# Fitting a helical minibinder to a cytochrome c7-like protein

An arginine stood at the center of the modelled binding site on this target, a cytochrome c7-like domain-containing protein from Holophagaceae. It offered a positive charge, a long side chain to pack against and a backbone open to hydrogen bonding.

Target sequence: MRLLLAGCFAIALSAAPPPSATDCVACHDTINLEQFRTRTHGKLSCVTCHTAITTLPHADKLPPPQCVRCHDHEGQDYASSMHGVARKQGKDHAPTCMTCHGHAHEVVPKNHPDSKVARKNMDATCGKCHDQAFLKKLSTRLPKRASRMDLKKMPGN

Starting binder: MSTKEKLKDFIMLAEVLKIYDNMYLEAVESGEPIDEDYDPEDYQENLKELIQLAAELMEDYNQ

Predicted complex (target, then binder):
Amino acid sequence: MRLLLAGCFAIALSAAPPPSATDCVACHDTINLEQFRTRTHGKLSCVTCHTAITTLPHADKLPPPQCVRCHDHEGQDYASSMHGVARKQGKDHAPTCMTCHGHAHEVVPKNHPDSKVARKNMDATCGKCHDQAFLKKLSTRLPKRASRMDLKKMPGN
Amino acid sequence: MSTKEKLKDFIMLAEVLKIYDNMYLEAVESGEPIDEDYDPEDYQENLKELIQLAAELMEDYNQ
Repeated sequence: MRLLLAGCFAIALSAAPPPSATDCVACHDTINLEQFRTRTHGKLSCVTCHTAITTLPHADKLPPPQCVRCHDHEGQDYASSMHGVARKQGKDHAPTCMTCHGHAHEVVPKNHPDSKVARKNMDATCGKCHDQAFLKKLSTRLPKRASRMDLKKMPGN
Repeated sequence: MSTKEKLKDFIMLAEVLKIYDNMYLEAVESGEPIDEDYDPEDYQENLKELIQLAAELMEDYNQ
């Protein structure tokens, strides 16, 4: 009897299992869970990113997920970049991780054709803020072996 | 070019060189072949341009 009560008390101090994706979409029914599972983060649980959610129902106001919990190196590169410096200075239009990469539920690998940071999509992504003269210089400077012929074979440009 | 335009180009080149460096570091850490988009001649050309812009910015500062 006493051992069973101590065992029940220890189990009760253990956290309940985290909410499942099924529990989340029962209320958040606009989330396309099938589509999400095809994306880069599709194998992750919802609370892997939404770490403030420990019980259901949850608070209405939650802190935003933090990409840098897993992407520490990219977070450090961003923090030292001109975009990261501008954000730290409180500039209104400073881009965030999602400004360039899109919604976290939609993120795909950088080499996927739908990636907002794939080379073919960079003009659209960067062009939200940068003019065409900037984009032209950027495109000639980025890593790109396959387009060398176009640069070499276009004299007078 | 104005000093401001030179500084923008300098910053762009510095950020691009970080991309090249990360491609190299990822290959070293993984033991995989370096990404085929990595071209050491393009890296060197970007670096030479960065150094040239730094020299021009120093001339502007000294005026």

All structures and outcomes were computed, with each effect judged by how a structure prediction model scored the interface and nothing measured in a laboratory.

The 63-residue binder laid its first helix across the site, followed by a loop and a second helix that returned beside the central arginine, target R141. Every residue numbered above 63 in this account belongs to the target. Each mutant was made from the best design so far, called the parent, and its swaps were kept only if it improved on that parent.

## Around the central arginine

The first mutant was K18E + Y20E + E41Q. In helix 1, K18 had hydrogen-bonded to target S80 and the backbone of D77, while Y20 had bonded to the R141 backbone and rested on P143. E41 had no lasting partner. The mutant was far inferior by the score, and it could not be placed reliably on the target. An acid beside D77 and the loss of the ring over P143 were both plausible causes.

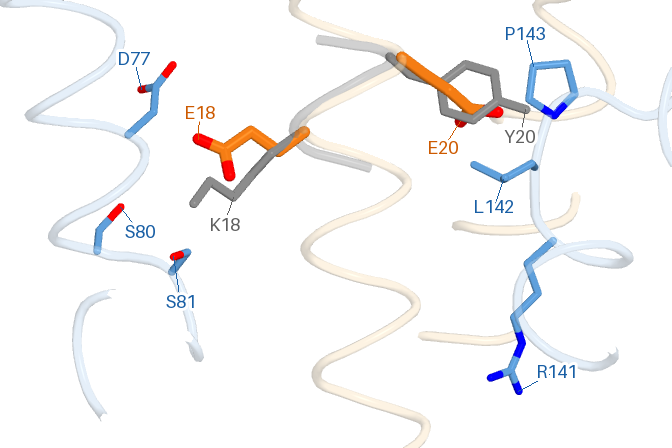
Y20E and K18E near target D77, S80, R141 and P143, with old side chains gray, new ones orange and target residues blue. The close-ups each come from a single predicted structure, whose polar contacts are dashed; a bond that most other predictions lack is treated as absent in the text.

In L13R + E36G + E49R, two swaps flanked target R141, which L13 had packed against and E49 had held in a salt bridge. Loop residue E36 had only grazed target R145. The calculation strongly disfavored this combination. No dependable binding mode emerged, probably because the new arginines repelled R141.

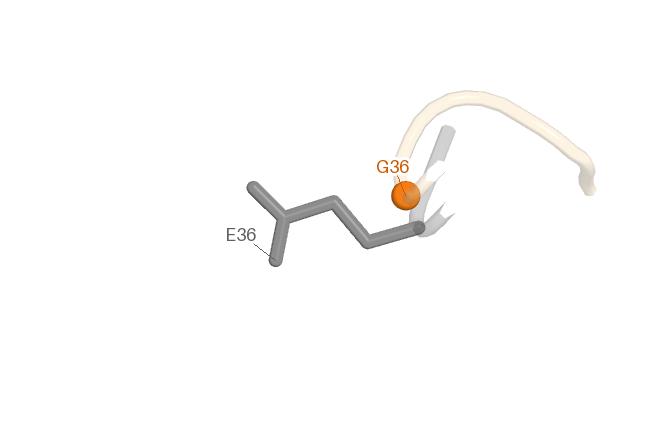
E36G, overlaid on the parent's pose, with no target residue near enough to draw.

K18F + Y20M put nonpolar side chains in place of those that had hydrogen-bonded to target D77, S80 and R141. It underperformed in silico. F18 lay against D77 and M20 against P143, but the binder shifted and I19 lost its hold on P143. The new packing apparently could not replace what the lysine and tyrosine had supplied.

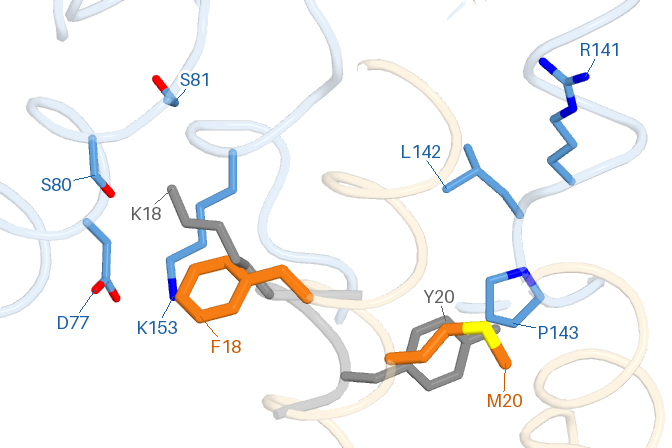
K18F and Y20M with target D77, S80, R141 and P143.

L13F + Y20F enlarged the leucine lying on target R141 and removed the hydroxyl from the tyrosine bonded to its backbone. This mutant was expected to be a weaker binder. The phenylalanines packed on R141 and P143, respectively, but the hydrogen bond vanished, and binder D9 and M12 lost contacts with R141. The bulkier F13 may have nudged the arginine away from them.

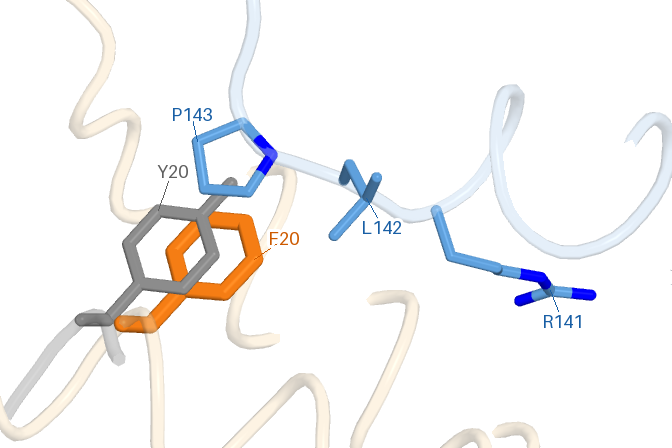
Y20F beside target R141, L142 and P143.

## Along the first helix

K8E + N22R changed a lysine with no regular target contact and an asparagine that had hydrogen-bonded to target D77. The mutant outperformed the starting design in silico and became the parent. R22 formed a salt bridge with D77 and both packed against and hydrogen-bonded to target H73, while E8 stayed clear of the interface. Elsewhere, binder D35 paired with target K110, and binder E26 came close to the like-charged target E74. Arginine's reach and charge offered the likeliest explanation, although the two swaps were not tested apart.

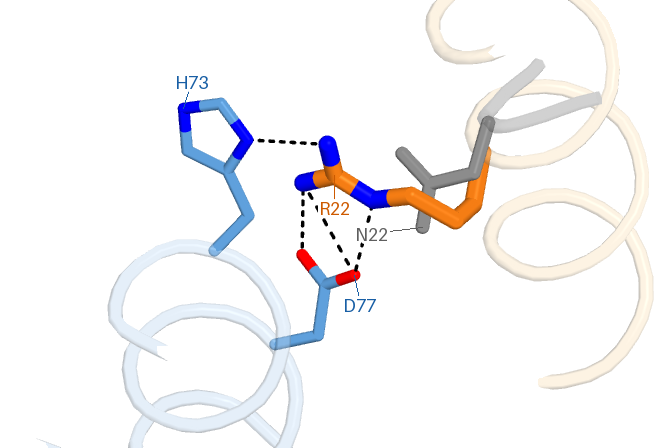
N22R beside target H73 and D77.

D9S + E36D replaced the aspartate that had bridged target K137 and R141, and shortened a loop residue that had brushed target A146. These swaps were expected to hurt badly. S9 managed a hydrogen bond to K137, D36 remained marginal, and packing was lost between binder M12 and R141 and between binder Y20 and L142. A neutral serine was probably a poor substitute for an acid between two basic side chains.

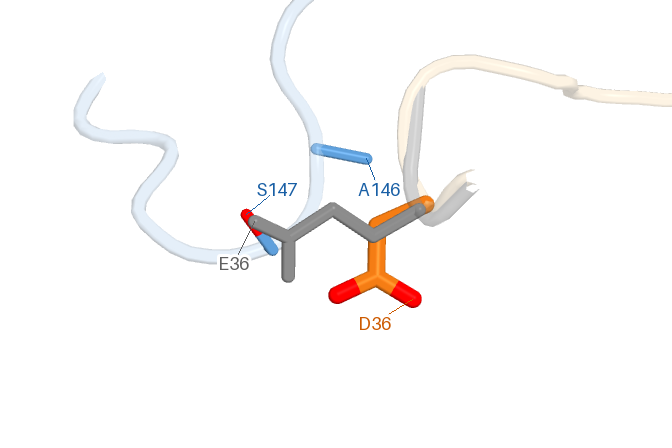
E36D near target A146 and S147.

Y20F + R22N + L50F altered the tyrosine bonded to target R141, the arginine engaging H73 and D77, and a helix 2 leucine outside the interface. The mutant was about level with the parent by the score and was not kept. F20 still covered L142 and P143, N22 hydrogen-bonded to D77, and binder E26 no longer sat close to E74. Relief of that repulsion may have offset the lost contacts. In this combination, neither the hydroxyl nor R22 was indispensable.

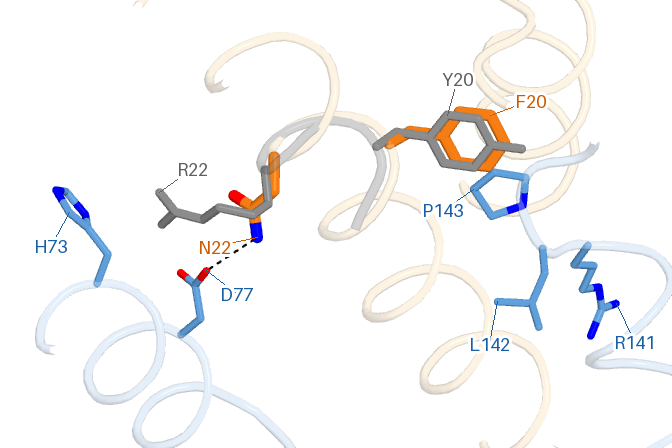
Y20F and R22N with target H73, D77, R141, L142 and P143.

R22T + E36D again replaced the partner of target H73 and D77, along with the loop glutamate near A146. The calculation disfavored it. T22 scarcely reached D77, and although D36 found target L151, the bridge from binder D35 to K110 was lost. Threonine was probably too short, and its branched side chain generally suits helices poorly.

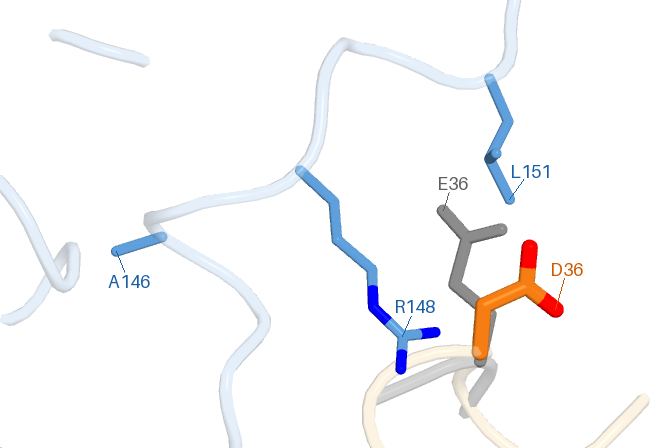
E36D with target A146, R148 and L151.

E15G + R22M + N46Y changed three contact points. E15 had rested on target S81 and bonded to the M82 backbone, R22 had held H73 and D77, and N46 had bonded to the R141 backbone. A much weaker binder was predicted. The pose moved, G15 and M22 had no consistent partners, and Y46 merely leaned on R141. Losing several polar anchors, perhaps with glycine loosening the helix, likely outweighed a new salt bridge from binder K18 to D77.

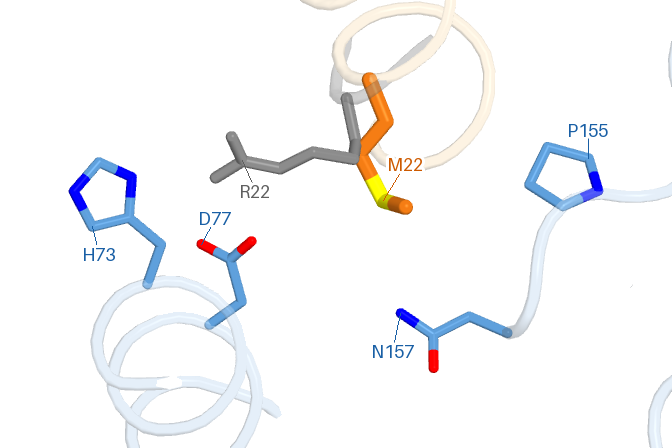
R22M with target H73, D77, P155 and N157.

Y20R + R22Y exchanged the ring on target L142 and P143 with the arginine beside H73 and D77. It underperformed by a wide margin in silico. In a shifted pose, R20 retained only the P143 contact and Y22 hardly met D77. The exchange seemed to mismatch both sites, moving a positive charge from an acidic neighbor to the vicinity of R141.

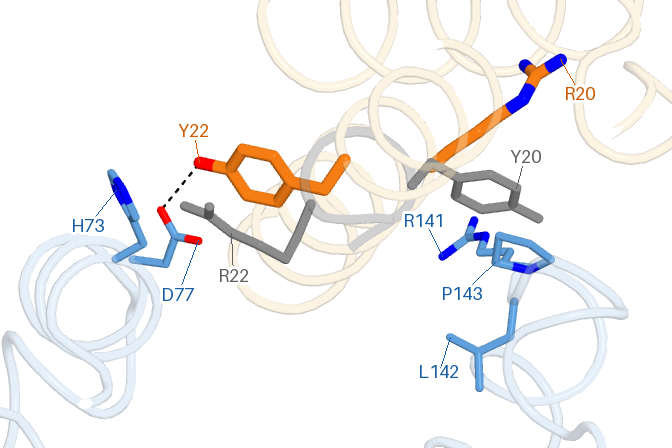
R22Y and Y20R with target H73, D77, R141, L142 and P143.

D9K + E15R reversed the charges of the residues that had engaged target K137 and R141 on one side and S81 and M82 on the other. The result was heavily disfavored by the calculation, which found no trustworthy pose. K9 presumably repelled its basic neighbors, and R15 could not accept a backbone hydrogen bond as a carboxylate can.

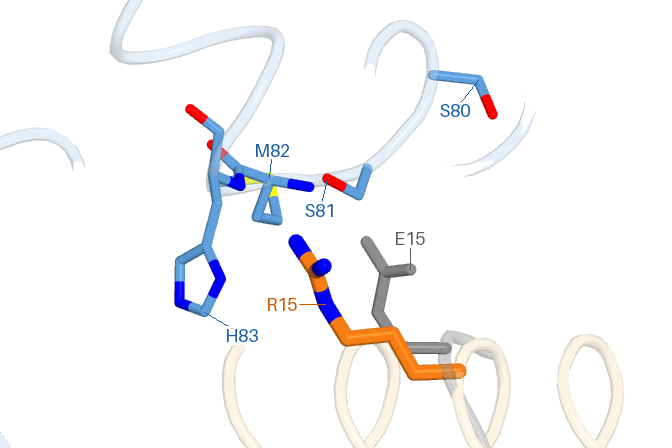
E15R, overlaid on the parent's pose, near target S80, S81, M82 and H83.

E15D + Y20W + E26K shortened the acid at target S81 and M82, enlarged the ring on L142 and P143, and reversed the charge facing E74. It was superior by the score, and all three swaps passed into the parent. D15 and W20 preserved their predecessors' contacts, including the backbone hydrogen bonds, while K26 formed a salt bridge with E74. Binder D37 also paired with target K110, and K18 and N46 gained packing on D77 and R141, respectively. Turning repulsion into attraction was an appealing explanation, but the other swaps may have contributed.

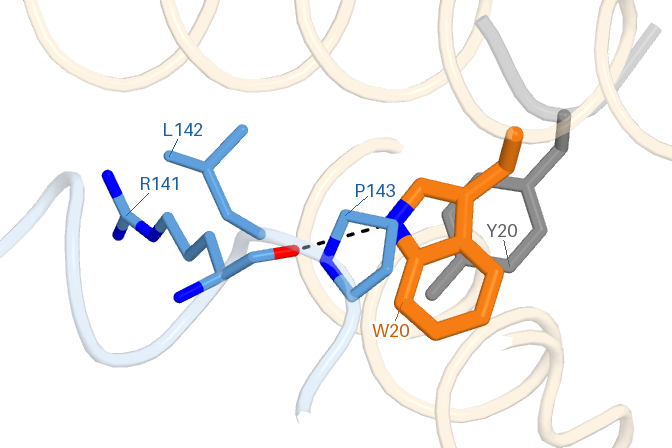
Y20W against target R141, L142 and P143.

M12F + D15Q + E36D changed the methionine nestled among target F134, K137, L138 and R141, the acid bonded to the M82 backbone, and a loop residue now free of the target. This mutant was far inferior by the score. Its placement was too uncertain to assign contacts. A rigid ring may not have fitted where flexible methionine had, and glutamine may have held the backbone less well than an acid.

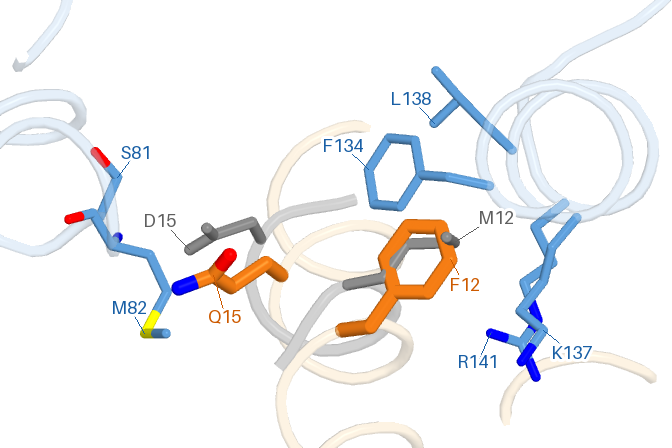
M12F and D15Q with target S81, M82, F134, K137, L138 and R141.

R22I + I34L replaced the arginine that had lain on target H73 and paired with D77, together with a loop isoleucine that had no steady partner. The pair was expected to hurt greatly. I22 touched D77 but could not complement its charge, L34 stayed out of contact, and the links from binder K18 to D77 and D35 to K110 disappeared. A branched hydrocarbon probably suited this polar patch poorly.

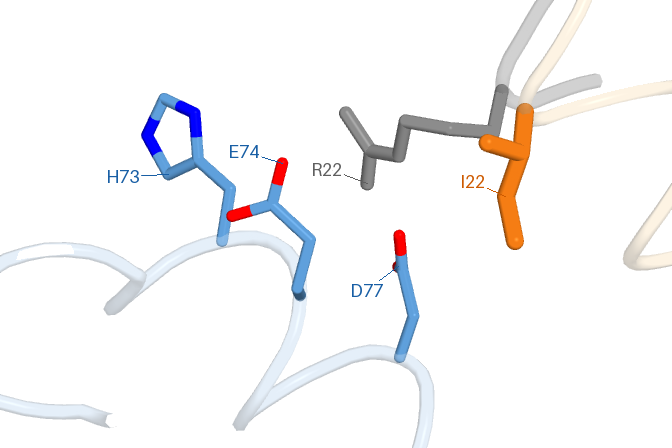
R22I near target H73, E74 and D77.

W20I + E36D removed the indole that had spanned target L142 and P143 and bonded to the R141 backbone, and trimmed the unengaged loop glutamate. The mutant was expected to be a far weaker binder. I20 reached only P143, and D36 skimmed target R145. New backbone hydrogen bonds elsewhere did not compensate, suggesting that a broad aromatic face mattered at position 20.

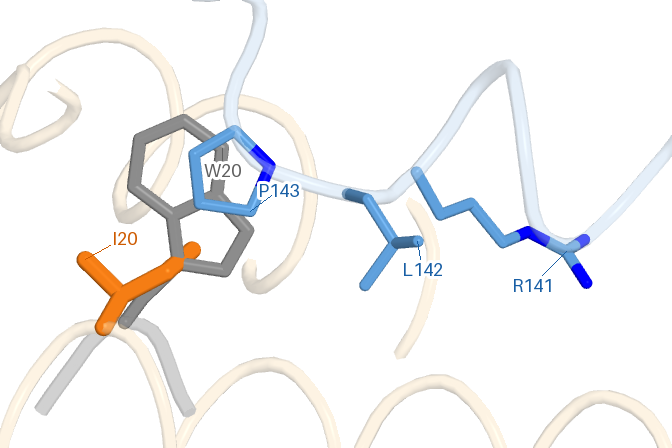
W20I beside target R141, L142 and P143.

## The loop and the edges of the interface

K26L + E36R + D37S changed the lysine paired with target E74, the free loop glutamate, and an aspartate that had bridged to target K110 and packed on K144 and R145. The calculation disfavored it sharply. L26 and R36 found no stable partners, S37 kept only R145, and binder D35 also let go of K110. The lost salt bridges, with a less acidic loop facing a basic surface, probably accounted for the decline.

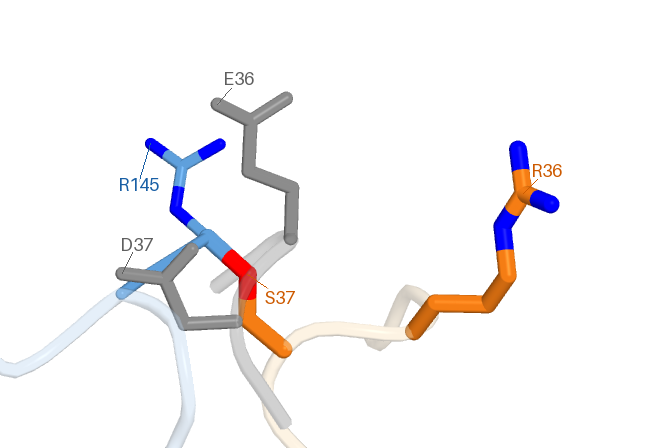
D37S and E36R near target R145, with the parent overlaid on the new pose.

L25S + L50H made polar one leucine in each helix, neither of which had regularly touched the target. The score was essentially unchanged, and the parent was retained. Both new residues stayed off the target, while binder K18 moved from D77 to S80, V16 left L142 and D37 gained P143. These two positions appeared tolerant of change.

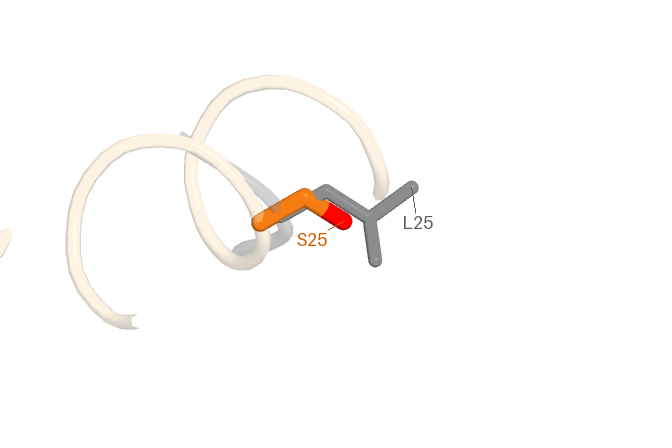
L25S, with no target residue close enough to show.

R22Y + D39E replaced the arginine at target H73 and D77 and lengthened a loop acid outside the interface. It underperformed the parent in silico. Y22 packed on H73 and E74 and hydrogen-bonded to E74, and binder K18 took up a salt bridge with D77. These contacts apparently did not repay the loss of the R22 salt bridge and of the one between binder D37 and K110.

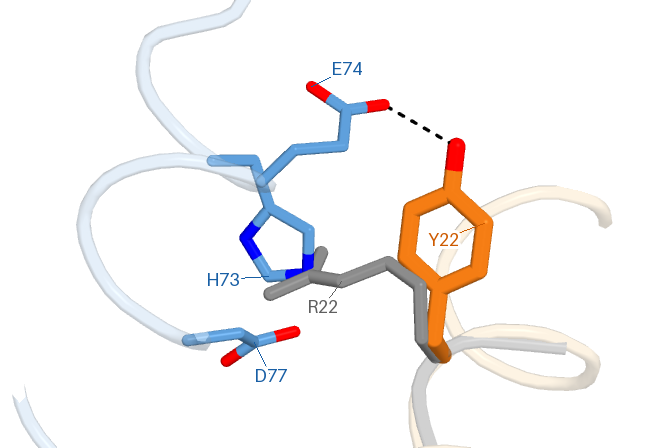
R22Y with target H73, E74 and D77.

I11L + L47K reshaped the side chain resting on target M82 and put a charge at a helix 2 position with no persistent contact. The calculation favored this mutant, and both swaps were kept. L11 still lay on M82 and K47 remained unengaged. Binder K18 traded its backbone hydrogen bond from D77 to S80, and D37 gained packing on P143. The contacts did not clearly explain the gain, although leucine's greater preference for helices may have helped.

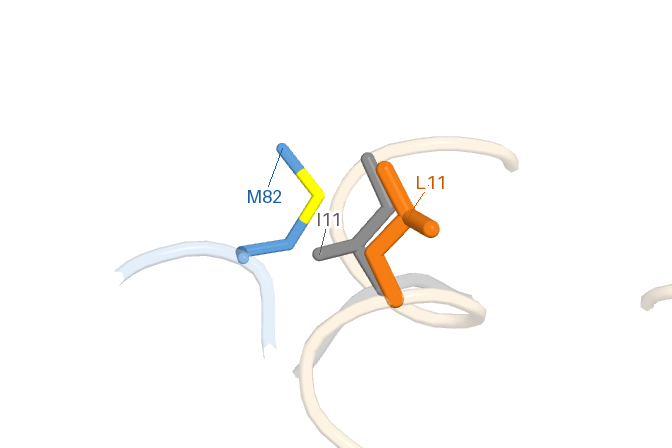
I11L against target M82.

## The interface as a whole

That mutant was the best design overall and was far superior to the start by the score, with a confidently predicted interface. It carried K8E + I11L + E15D + Y20W + N22R + E26K + L47K.

Final binder: MSTKEKLEDFLMLADVLKIWDRMYLKAVESGEPIDEDYDPEDYQENKKELIQLAAELMEDYNQ

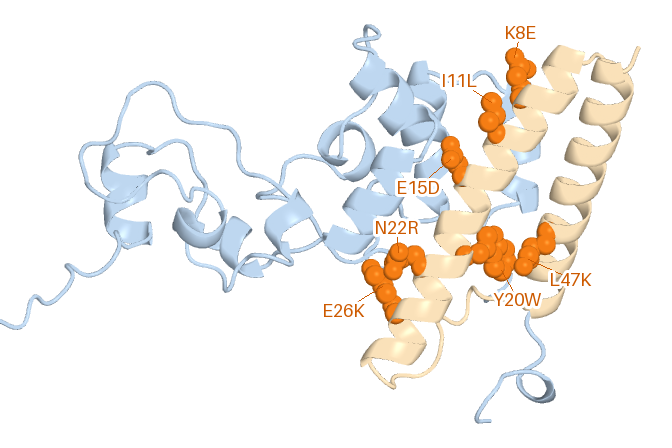
The final complex, with the target pale blue, the binder pale orange and side chains that differ from the start as orange spheres.

The predictions favored a first helix with a nonpolar face: L11 on target M82, M12 among F134, K137, L138 and R141, L13 and V16 against R141, and I19 and M23 on P143. Position 20 did best with an aromatic ring over L142 and P143, and tryptophan there also bonded to the R141 backbone. Binder N46 and an acid at position 15 supplied further hydrogen bonds to the target backbone.

Around that core, the predictions favored complementary charges. Binder acids D9 and E49 met the basic patch at target K137 and R141, and D35 and D37 met K110. Basic K18, R22 and K26 faced the target helix bearing E74, D77 and S80, although asparagine at position 22 was tolerated in one combination.

The disfavored designs placed positive charge near R141, stripped acids from positions 9, 15 or 37, put phenylalanine at 12 or 13, gave up the ring at 20, or set threonine, tyrosine or a nonpolar residue at 22. Because every mutant combined swaps, these are patterns the predictions suggest avoiding, and the share owed to any single residue remains an inference.